# Tuning a nanobody against a DUF2703 protein

The starting design is a 125-residue nanobody whose three binding loops, CDR1 to CDR3, lie across a mostly helical surface of its target, a DUF2703 domain-containing protein from a Micrarchaeota archaeon.

Target: MAKKINIEVRYVDRDTCSRCKKTGENTEKTYRKLKSELEKLGVGVSFKTRKLPLSKLKQSNSVFINGKDLGVLLKEDGGLSVGQSTCYGCSKIMQKPCVCRTYTHKGKRYRYITESMIKEAVMKILRDRIQKMKVQIKIPKKQGKRRA

Starting nanobody: QVQLVESGGGSVQAGGSLRLSCAASGQTDSVDRMGWFRQAPGKEREGVAALNFLAGKIYYADSVKGRFTVSLDNAKNTVYLQMNSLKPEDTALYYCAARVLNLLPPPGVSLTNYWGQGTQVTVSA

Computed backbone of the complex, before any changes:
């Protein structure tokens, strides 16, 4: 069972791509606000960034938590969908028209990942851990005891 | 919002047994800890047994180890306390408690404790 929450921002470029810059800023801010509080509960939190090669452009402007894409984590129960739109930053880098990820969250469209999305993803991971541990906690039977 | 309903209290002679139940309802998916506390007249409330779901650990107070067993029926959202080899000093009002974890705007952690009304356990010599 993972006792840690590892947060990783993935990007091709943060200097010319405003989406990647804002996602990175929002993610680091959320990490700083949550780190000390979750550590009081025995949950470690780490933050890092990962620069991607151009061949992985489709994964740019993303956040992974414990190795899982936030867009996947919140797809069903978080009201989040991943889309694309024309992207000036990546078009400059590729020297041709290209698209970057967008995120629709609770009916509102964003070109970056918000603090609210990251908070919801962290909370989903904590709830999933709670439910998994409820199944995995072994309580020995007592002699003569009947289960209800 | 979580509601807790205890049952199973009563009077028993020393050496006897009782089983307490705590049924949880409401938004229970973020309950990270459930357990039992007790308070005897004139004493501070003390923890008796608890399930910590984030840590995957079970706690028992030293005074009840080997005699009390906490268990969970996850399908019913019900925690039990099996109390065996009861002693007069176990006489107390027993409370079920649940701790709910929330993340708040701006990002922060809130821990909210919910309590049942309590069920009396009386152990006579």
């Amino acid at each position: 069972m993972a006792k840690k929450i590892n947060i990783e921002v993935r990007y091709v470029d943060r200097d010319t791509c405003s989406r990647c810059k804002k996602t990175g800023e929002n993610t680091e801010k959320t990490y700083r606000k949550l780190k000390s509080e979750l550590e009081k509960l025995g949950v470690g939190v780490s933050f890092k960034t990962r620069k991607l090669p151009l061949s992985k452009l489709k994964q740019s402007n993303s956040v992974f938590i414990n190795g899982k894409d936030l867009g996947v984590l919140l797809k069903e129960d978080g009201g989040l969908s991943v889309g694309q739109s024309t992207c000036y930053g990546c078009s400059k880098i590729m020297q041709k028209p290209c698209v970057c990820r967008t995120y629709t969250h609770k009916g509102k469209r964003y070109r970056y990942i918000t603090e609210s999305m990251i908070k919801e993803a962290v909370m989903k991971i904590l709830r999933d851990r709670i439910q998994k541990m409820k199944v995995q906690i072994k309580i020995p039977k007592k002699q003569g005891k009947r289960r209800a | 919002q979580v509601q807790l309903v205890e049952s199973g209290g009563g009077s028993v002679q020393a050496g006897g047994s009782l089983r307490l139940s705590c049924a949880a309802s409401g938004q229970t998916d973020s309950v990270d800890r459930m357990g039992w506390f007790r308070q005897a007249p004139g004493k501070e409330r003390e923890g008796v047994a608890a399930l910590n779901f984030l840590a995957g650990k079970i706690y028992y107070a030293d005074s009840v180890k080997g005699r009390f067993t906490v268990s969970l029926d996850n399908a019913k959202n019900t925690v039990y306390l099996q109390m065996n080899s009861l002693k007069p000093e176990d006489t107390a009002l027993y409370y079920c408690a649940a701790r709910v974890l929330n993340l708040l705007p701006p990002p922060g952690v809130s821990l909210t404790n919910y309590w049942g009304q309590g069920t009396q356990v009386t152990v006579s010599a």

Numbering runs sequentially along each chain, without an antibody scheme. In CDR1, Asp29 forms a salt bridge with target Arg127. In CDR2, Phe53 and Leu54 gather around target Ile130. CDR3 supplies a run of nonpolar side chains, including Leu101, Leu103, Pro107, Val109 and Leu111, over a patch that includes target Leu34, Leu38, Leu41 and Met123.

Every structure and every effect on binding here is a computational judgment, not a measurement. Each variant is made from the best nanobody so far, called the parent, and compared with it.

Variant 1. If we introduced leucine in place of Ser30, threonine in place of Val31, glycine in place of Asn52 and serine in place of Pro107, should we expect the binder to improve? Prediction: yes, improvement is expected. In CDR3, Pro107 rests against target Thr30, Lys33 and Leu34, whereas serine hydrogen-bonds to target Lys33 and Glu115, charged neighbors that plausibly suit its hydroxyl. In CDR1, Leu30 settles against target Met123 and Arg127, which Ser30 only grazes. Positions 31 and 52 stay peripheral. The four mutations share the credit, and all pass into the new parent.

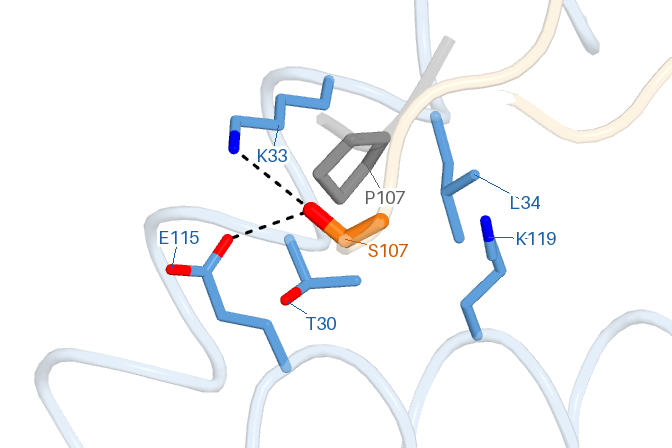
Serine (orange) in place of Pro107 (gray), with target Thr30, Lys33, Leu34, Glu115 and Lys119 in blue. Dashes in these pictures mark polar contacts in a single prediction; the text follows the consensus of the predictions, so the two can differ.

Variant 2. Would alanine in place of Thr31, leucine in place of Gly56 and proline in place of Leu104 disrupt binding to the target? Prediction: yes, modelled binding suffers. Leu56 in CDR2 makes fuller contact with target Met133, and Pro104 keeps the backbone hydrogen bond to target Lys119. However, the binder's Ser107 loses its close fit against target Thr30 and Glu115, which may outweigh the added contact. The parent stays.

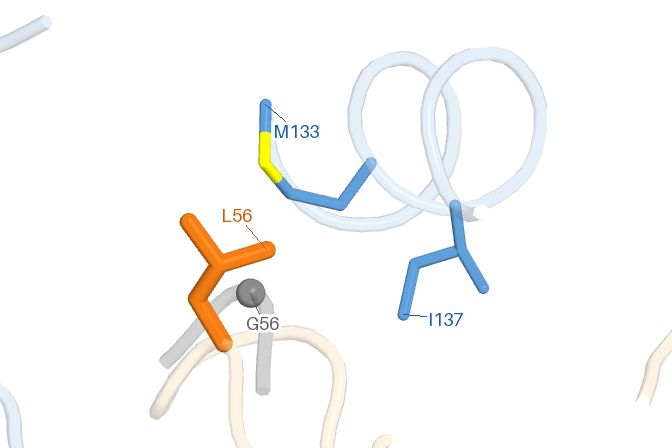
Leucine in place of Gly56, with target Met133 and Ile137.

Variant 3. Is the variant with tyrosine in place of Arg99, glutamate in place of Pro106 and tyrosine in place of Thr112 a gain or a loss for binding? Prediction: seemingly a wash. Among these CDR3 positions, 99 stays against target Leu41, 106 loses its backbone hydrogen bond to target Lys119, and 112 still finds no lasting partner. The nanobody shifts, and its Arg33 gains a hydrogen bond to the backbone of target Lys40. Gains and losses may cancel, and the parent is kept.

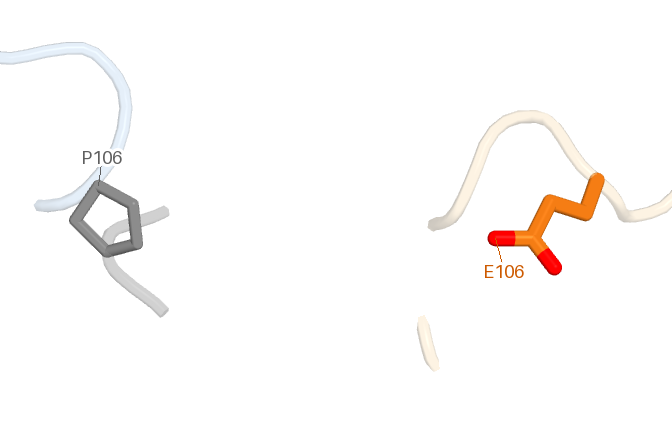
Glutamate in place of Pro106, with the parent overlaid on the new pose and no target residue near enough to draw.

Variant 4. Would glycine in place of Asp32, tyrosine in place of Arg99 and lysine in place of Ser110 help or hurt the interaction? Prediction: they should help. Asp32 in CDR1 and Arg99 in CDR3 both press on target Leu41, while their replacements only brush it. Taking charges away from that nonpolar side chain may be favorable. Lys110 brings a positive charge near target Glu37, though contact remains slight. As the nanobody repositions, its Leu111 gains a backbone hydrogen bond to that glutamate. This variant becomes the parent.

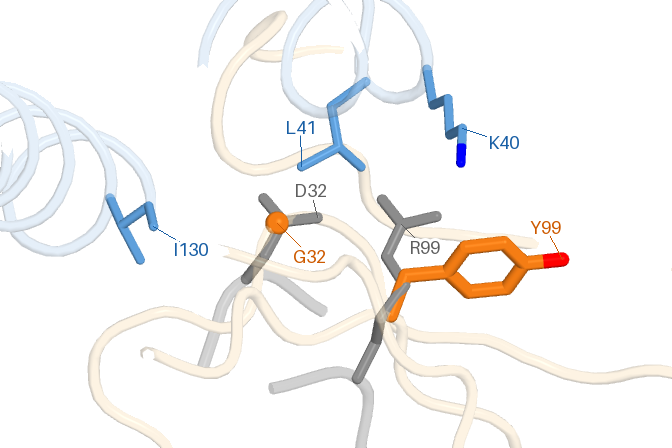
Glycine in place of Asp32 and tyrosine in place of Arg99, with target Lys40, Leu41 and Ile130.

Variant 5. Could glycine in place of Leu30, valine in place of Thr31, aspartate in place of Gly52 and proline in place of Ser107 weaken the interaction? Prediction: yes, it likely weakens a great deal. Gly30 has no side chain to lay against target Met123 and Arg127. Pro107 makes a backbone hydrogen bond to target Lys119 but gives up serine's bonds to target Lys33 and Glu115. Positions 31 and 52 have little contact either way, so 30 and 107 are the likelier causes. The parent stands.

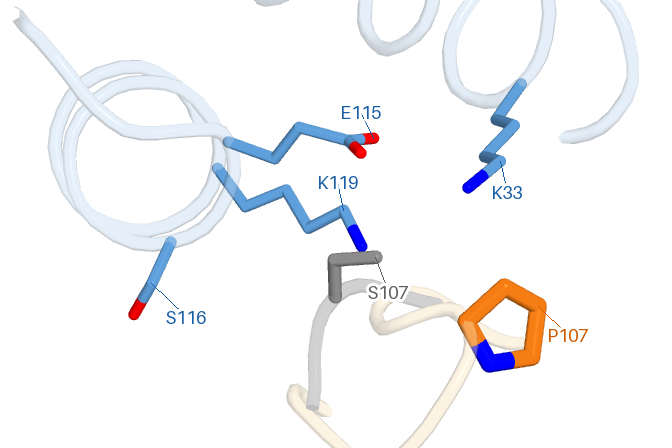
Proline in place of Ser107, with target Lys33, Glu115, Ser116 and Lys119.

Variant 6. Is the variant with glycine in place of Leu30, asparagine in place of Gly32 and serine in place of Pro105 predicted to strengthen or weaken binding? Prediction: it is expected to weaken it. Leucine's packing against target Met123 and Arg127 again disappears, while Asn32 and Ser105 offer little contact. The binder also moves, and its Ser107 loses the hydrogen bond to target Lys33. Either loss could contribute, and the mutations are dropped.

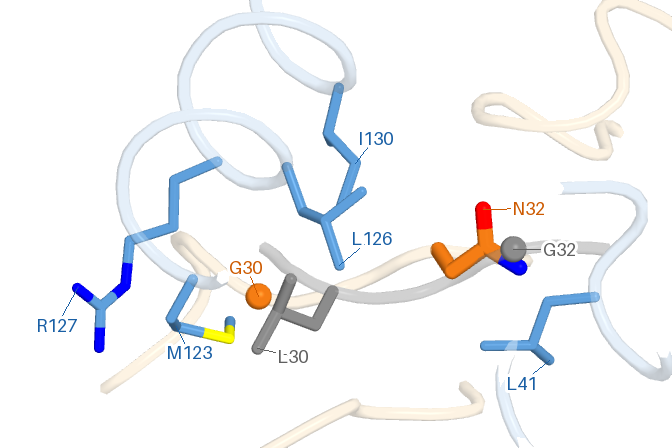
Glycine in place of Leu30 and asparagine in place of Gly32, with target Leu41, Met123, Leu126, Arg127 and Ile130.

Variant 7. If we introduced serine in place of Leu30, valine in place of Thr31, asparagine in place of Gly52 and proline in place of Ser107, should we expect the binder to improve? Prediction: no, expect a steep decline. This undoes variant 1. Ser30 hydrogen-bonds to target Arg127, and Asn52 to the backbone of target Leu41. Those bonds apparently cannot replace Leu30's packing and Ser107's links to target Lys33 and Glu115. The parent is unchanged.

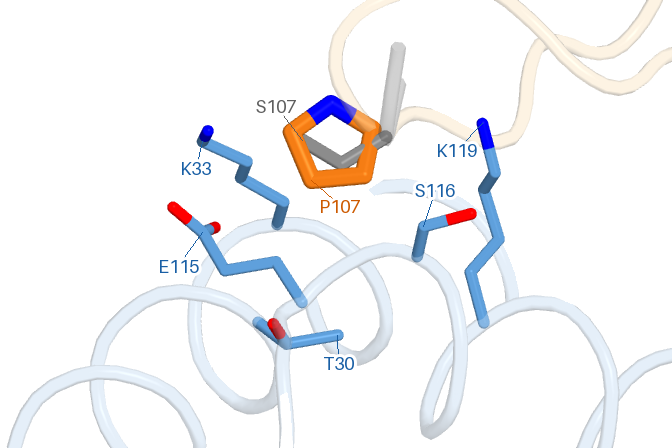
Proline in place of Ser107, with target Thr30, Lys33, Glu115, Ser116 and Lys119.

Variant 8. Would phenylalanine in place of Leu101 and aspartate in place of both Asn102 and Asn113 disrupt binding? Prediction: no, computed binding improves. Phe101 in CDR3 meets target Leu38 and Leu41 just as leucine does, and its broader ring may fill that nonpolar patch better. Nearby, binder Arg33 gains contact with target Leu41, and binder Val109 with target Met123. Neither aspartate touches the target consistently, though their charges could act at a distance. All three mutations join the parent.

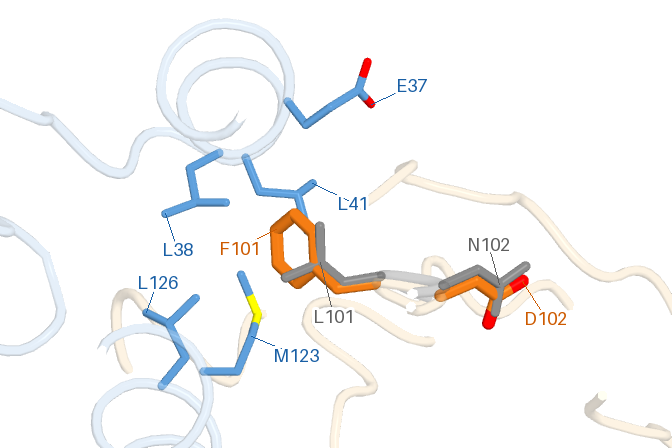
Phenylalanine in place of Leu101 and aspartate in place of Asn102, with target Glu37, Leu38, Leu41, Met123 and Leu126.

Variant 9. Would you call arginine in place of Tyr99, glutamate in place of Pro106 and proline in place of Ser107 a gain or a loss for binding? Prediction: seemingly a loss. Pro107 still lies against target Glu115 but has no hydroxyl to bond with target Lys33. Glu106 loses proline's faint contact with target Ser116 and Lys119, and Arg99 returns a charge to the vicinity of target Leu41. The missing hydrogen bond is a plausible cause, though it is not tested alone. The parent stays.

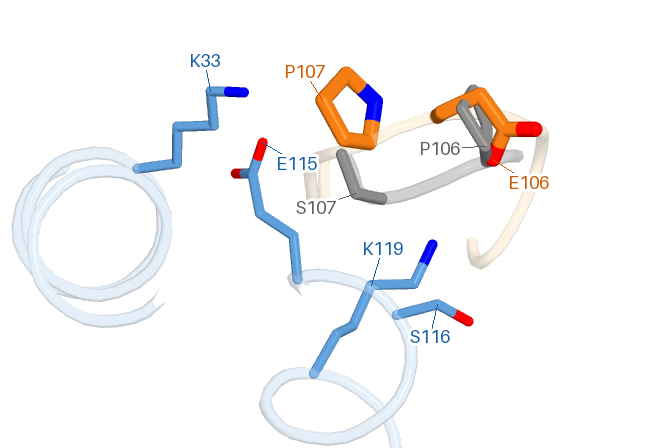
Proline in place of Ser107 and glutamate in place of Pro106, with target Lys33, Glu115, Ser116 and Lys119.

Variant 10. Would isoleucine in place of Leu30, alanine in place of Gly32, tryptophan in place of Arg33 and serine in place of Gly56 help or hurt? Prediction: they should hurt badly. Leu30 reaches target Met123, Leu126 and Arg127, while isoleucine, which branches closer to the backbone, holds only the arginine. Trp33 loses Arg33's contact with target Leu41, which Ala32 merely skims. Ser56 gains contact with target Met133, apparently too little to offset the looser CDR1. None of these is kept.

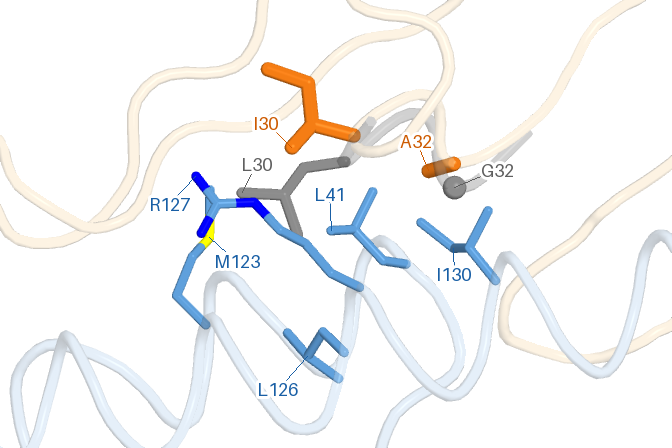
Isoleucine in place of Leu30 and alanine in place of Gly32, with target Leu41, Met123, Leu126, Arg127 and Ile130.

Variant 11. Could isoleucine in place of Gly32, methionine in place of Arg33, arginine in place of Leu104 and aspartate in place of Gly108 weaken the interaction? Prediction: yes, a sharp weakening is expected. Asp108 forms a salt bridge with target Lys119, but the backbone hydrogen bonds from binder positions 104 and 108 to that lysine vanish. Glycine's flexibility may be what lets CDR3 curl around it. In CDR1, Ile32 gains contact with target Leu41 as position 33 loses it. The parent stands.

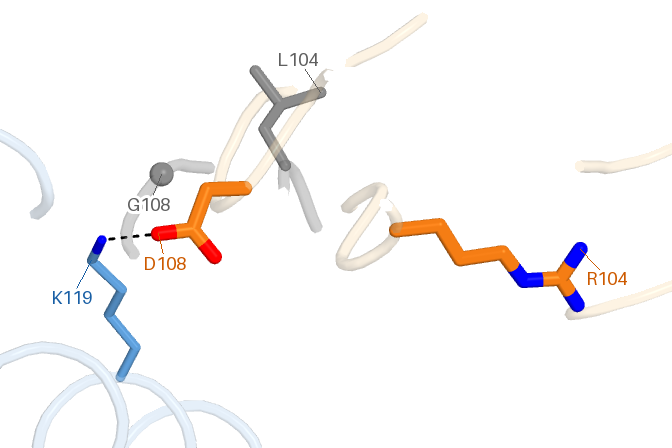
Aspartate in place of Gly108 and arginine in place of Leu104, with target Lys119.

Variant 12. Is the variant with serine in place of Asp29 and glycine in place of both Ser107 and Leu111 predicted to strengthen or weaken binding? Prediction: it is expected to weaken it greatly. Ser29 loses the salt bridge to target Arg127, and Gly107 the hydrogen bond to target Lys33. Gly111 keeps its backbone bond to target Glu37 but no longer covers target Lys40 and Leu41. Each mutation removes an interaction, so the blame cannot be divided. The parent is retained.

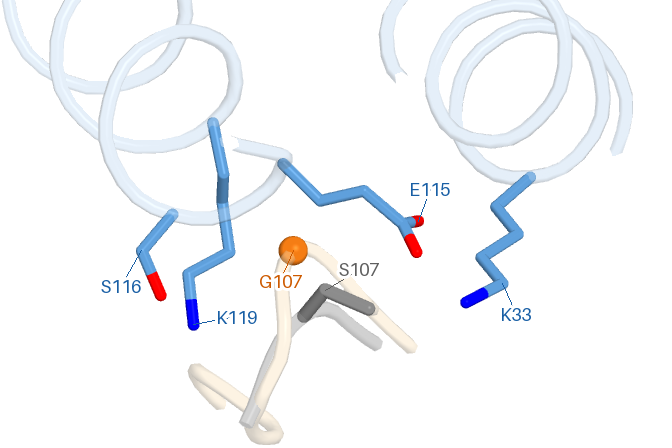
Glycine in place of Ser107, with target Lys33, Glu115, Ser116 and Lys119.

Variant 13. If we introduced leucine in place of Gly52, tryptophan in place of Gly56, tyrosine in place of Phe101 and aspartate in place of Pro106, should we expect improvement? Prediction: no, expect a large decline. Trp56 spreads over target Lys132, Met133 and Gln136, and Tyr101 adds contacts with target Glu37, Met123 and Leu126. Yet binder Leu54 and Ser107 lose their hydrogen bonds to target Arg129 and Lys33, respectively. The extra bulk may disturb the fit, but the contacts give no clear explanation. The parent stays.

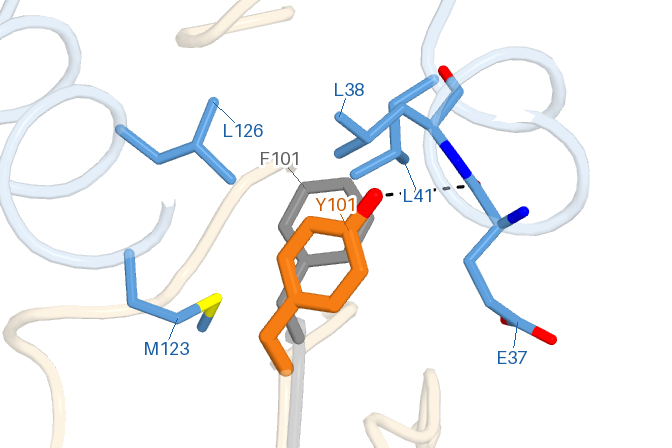
Tyrosine in place of Phe101, with target Glu37, Leu38, Leu41, Met123 and Leu126.

Variant 14. Would methionine in place of Asp29, isoleucine in place of Tyr99 and glutamate in place of Leu104 disrupt binding? Prediction: yes, modelled binding is severely disrupted. Met29 still leans on target Arg127 but cannot pair with its charge. Glu104 loses the backbone hydrogen bond to target Lys119, although neighboring Pro105 picks one up. Ile99 stays against target Leu41, which makes positions 29 and 104 the stronger suspects. The mutations are dropped.

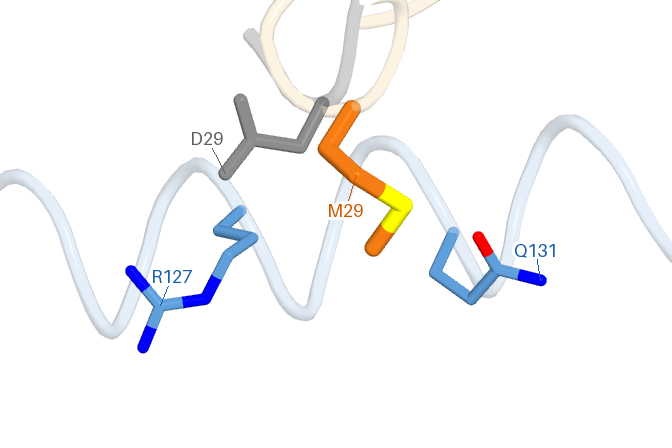
Methionine in place of Asp29, with target Arg127 and Gln131.

Variant 15. Is the variant with glycine in place of Leu30, valine in place of Thr31 and leucine in place of Phe101 a gain or a loss for binding? Prediction: seemingly a heavy loss. Gly30 gives up the packing against target Met123, Leu126 and Arg127. Val31 remains marginal, and Leu101 still reaches target Leu38 and Leu41 while adding Met123. The contacts point toward position 30, though losing the aromatic ring may also matter. The parent is kept.

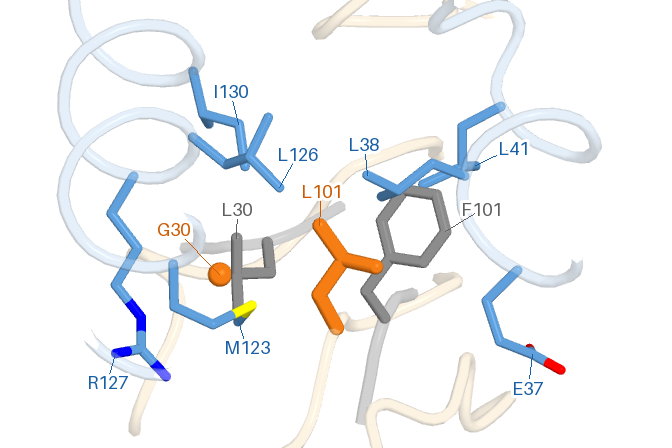
Leucine in place of Phe101 and glycine in place of Leu30, with target residues including Leu38, Leu41, Met123, Leu126 and Arg127.

The best design overall is variant 8, which also carries the mutations of variants 1 and 4. It is predicted to bind far better than the starting nanobody, and its interface is modelled with confidence.

Final nanobody: QVQLVESGGGSVQAGGSLRLSCAASGQTDLTGRMGWFRQAPGKEREGVAALGFLAGKIYYADSVKGRFTVSLDNAKNTVYLQMNSLKPEDTALYYCAAYVFDLLPPSGVKLTDYWGQGTQVTVSA

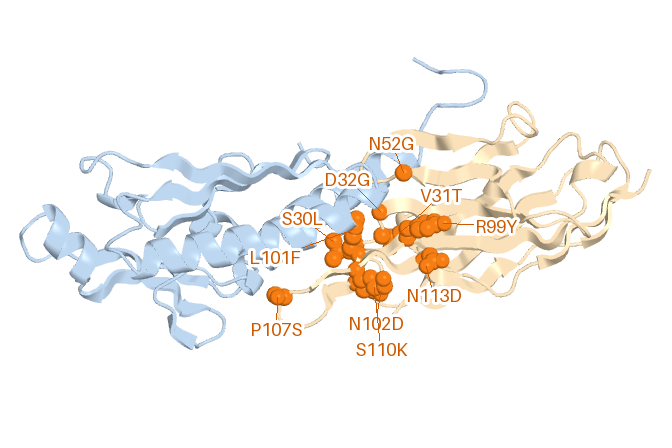
The final complex, with the target in pale blue, the binder in pale orange and side chains that differ from the start as orange spheres.

So what does this target want? The predictions favor well-fitted nonpolar cover for its helices: binder Leu30 against target Met123, Leu126 and Arg127, binder Phe101 against target Leu38 and Leu41, and binder Arg33, Tyr99 and Leu111 around that same Leu41. Binder Phe53 and Leu54, never mutated here, cover target Ile130. Among polar contacts, the predictions favor an acidic Asp29 facing target Arg127, a small hydroxyl at 107 near target Lys33 and Glu115, and a CDR3 backbone that holds target Lys119 through Leu104 and Gly108.

They disfavor shrinking or reshaping the binder's Leu30, neutralizing Asp29, replacing Arg33, putting proline or glycine at 107, and adding charges at 104 or 108. Variants that enlarge the glycines at 32, 52 or 56 also fare worse. Because the mutations always come in groups, each preference is an inference, but together they favor keeping the existing packing and hydrogen bonds over adding bulk for extra contact.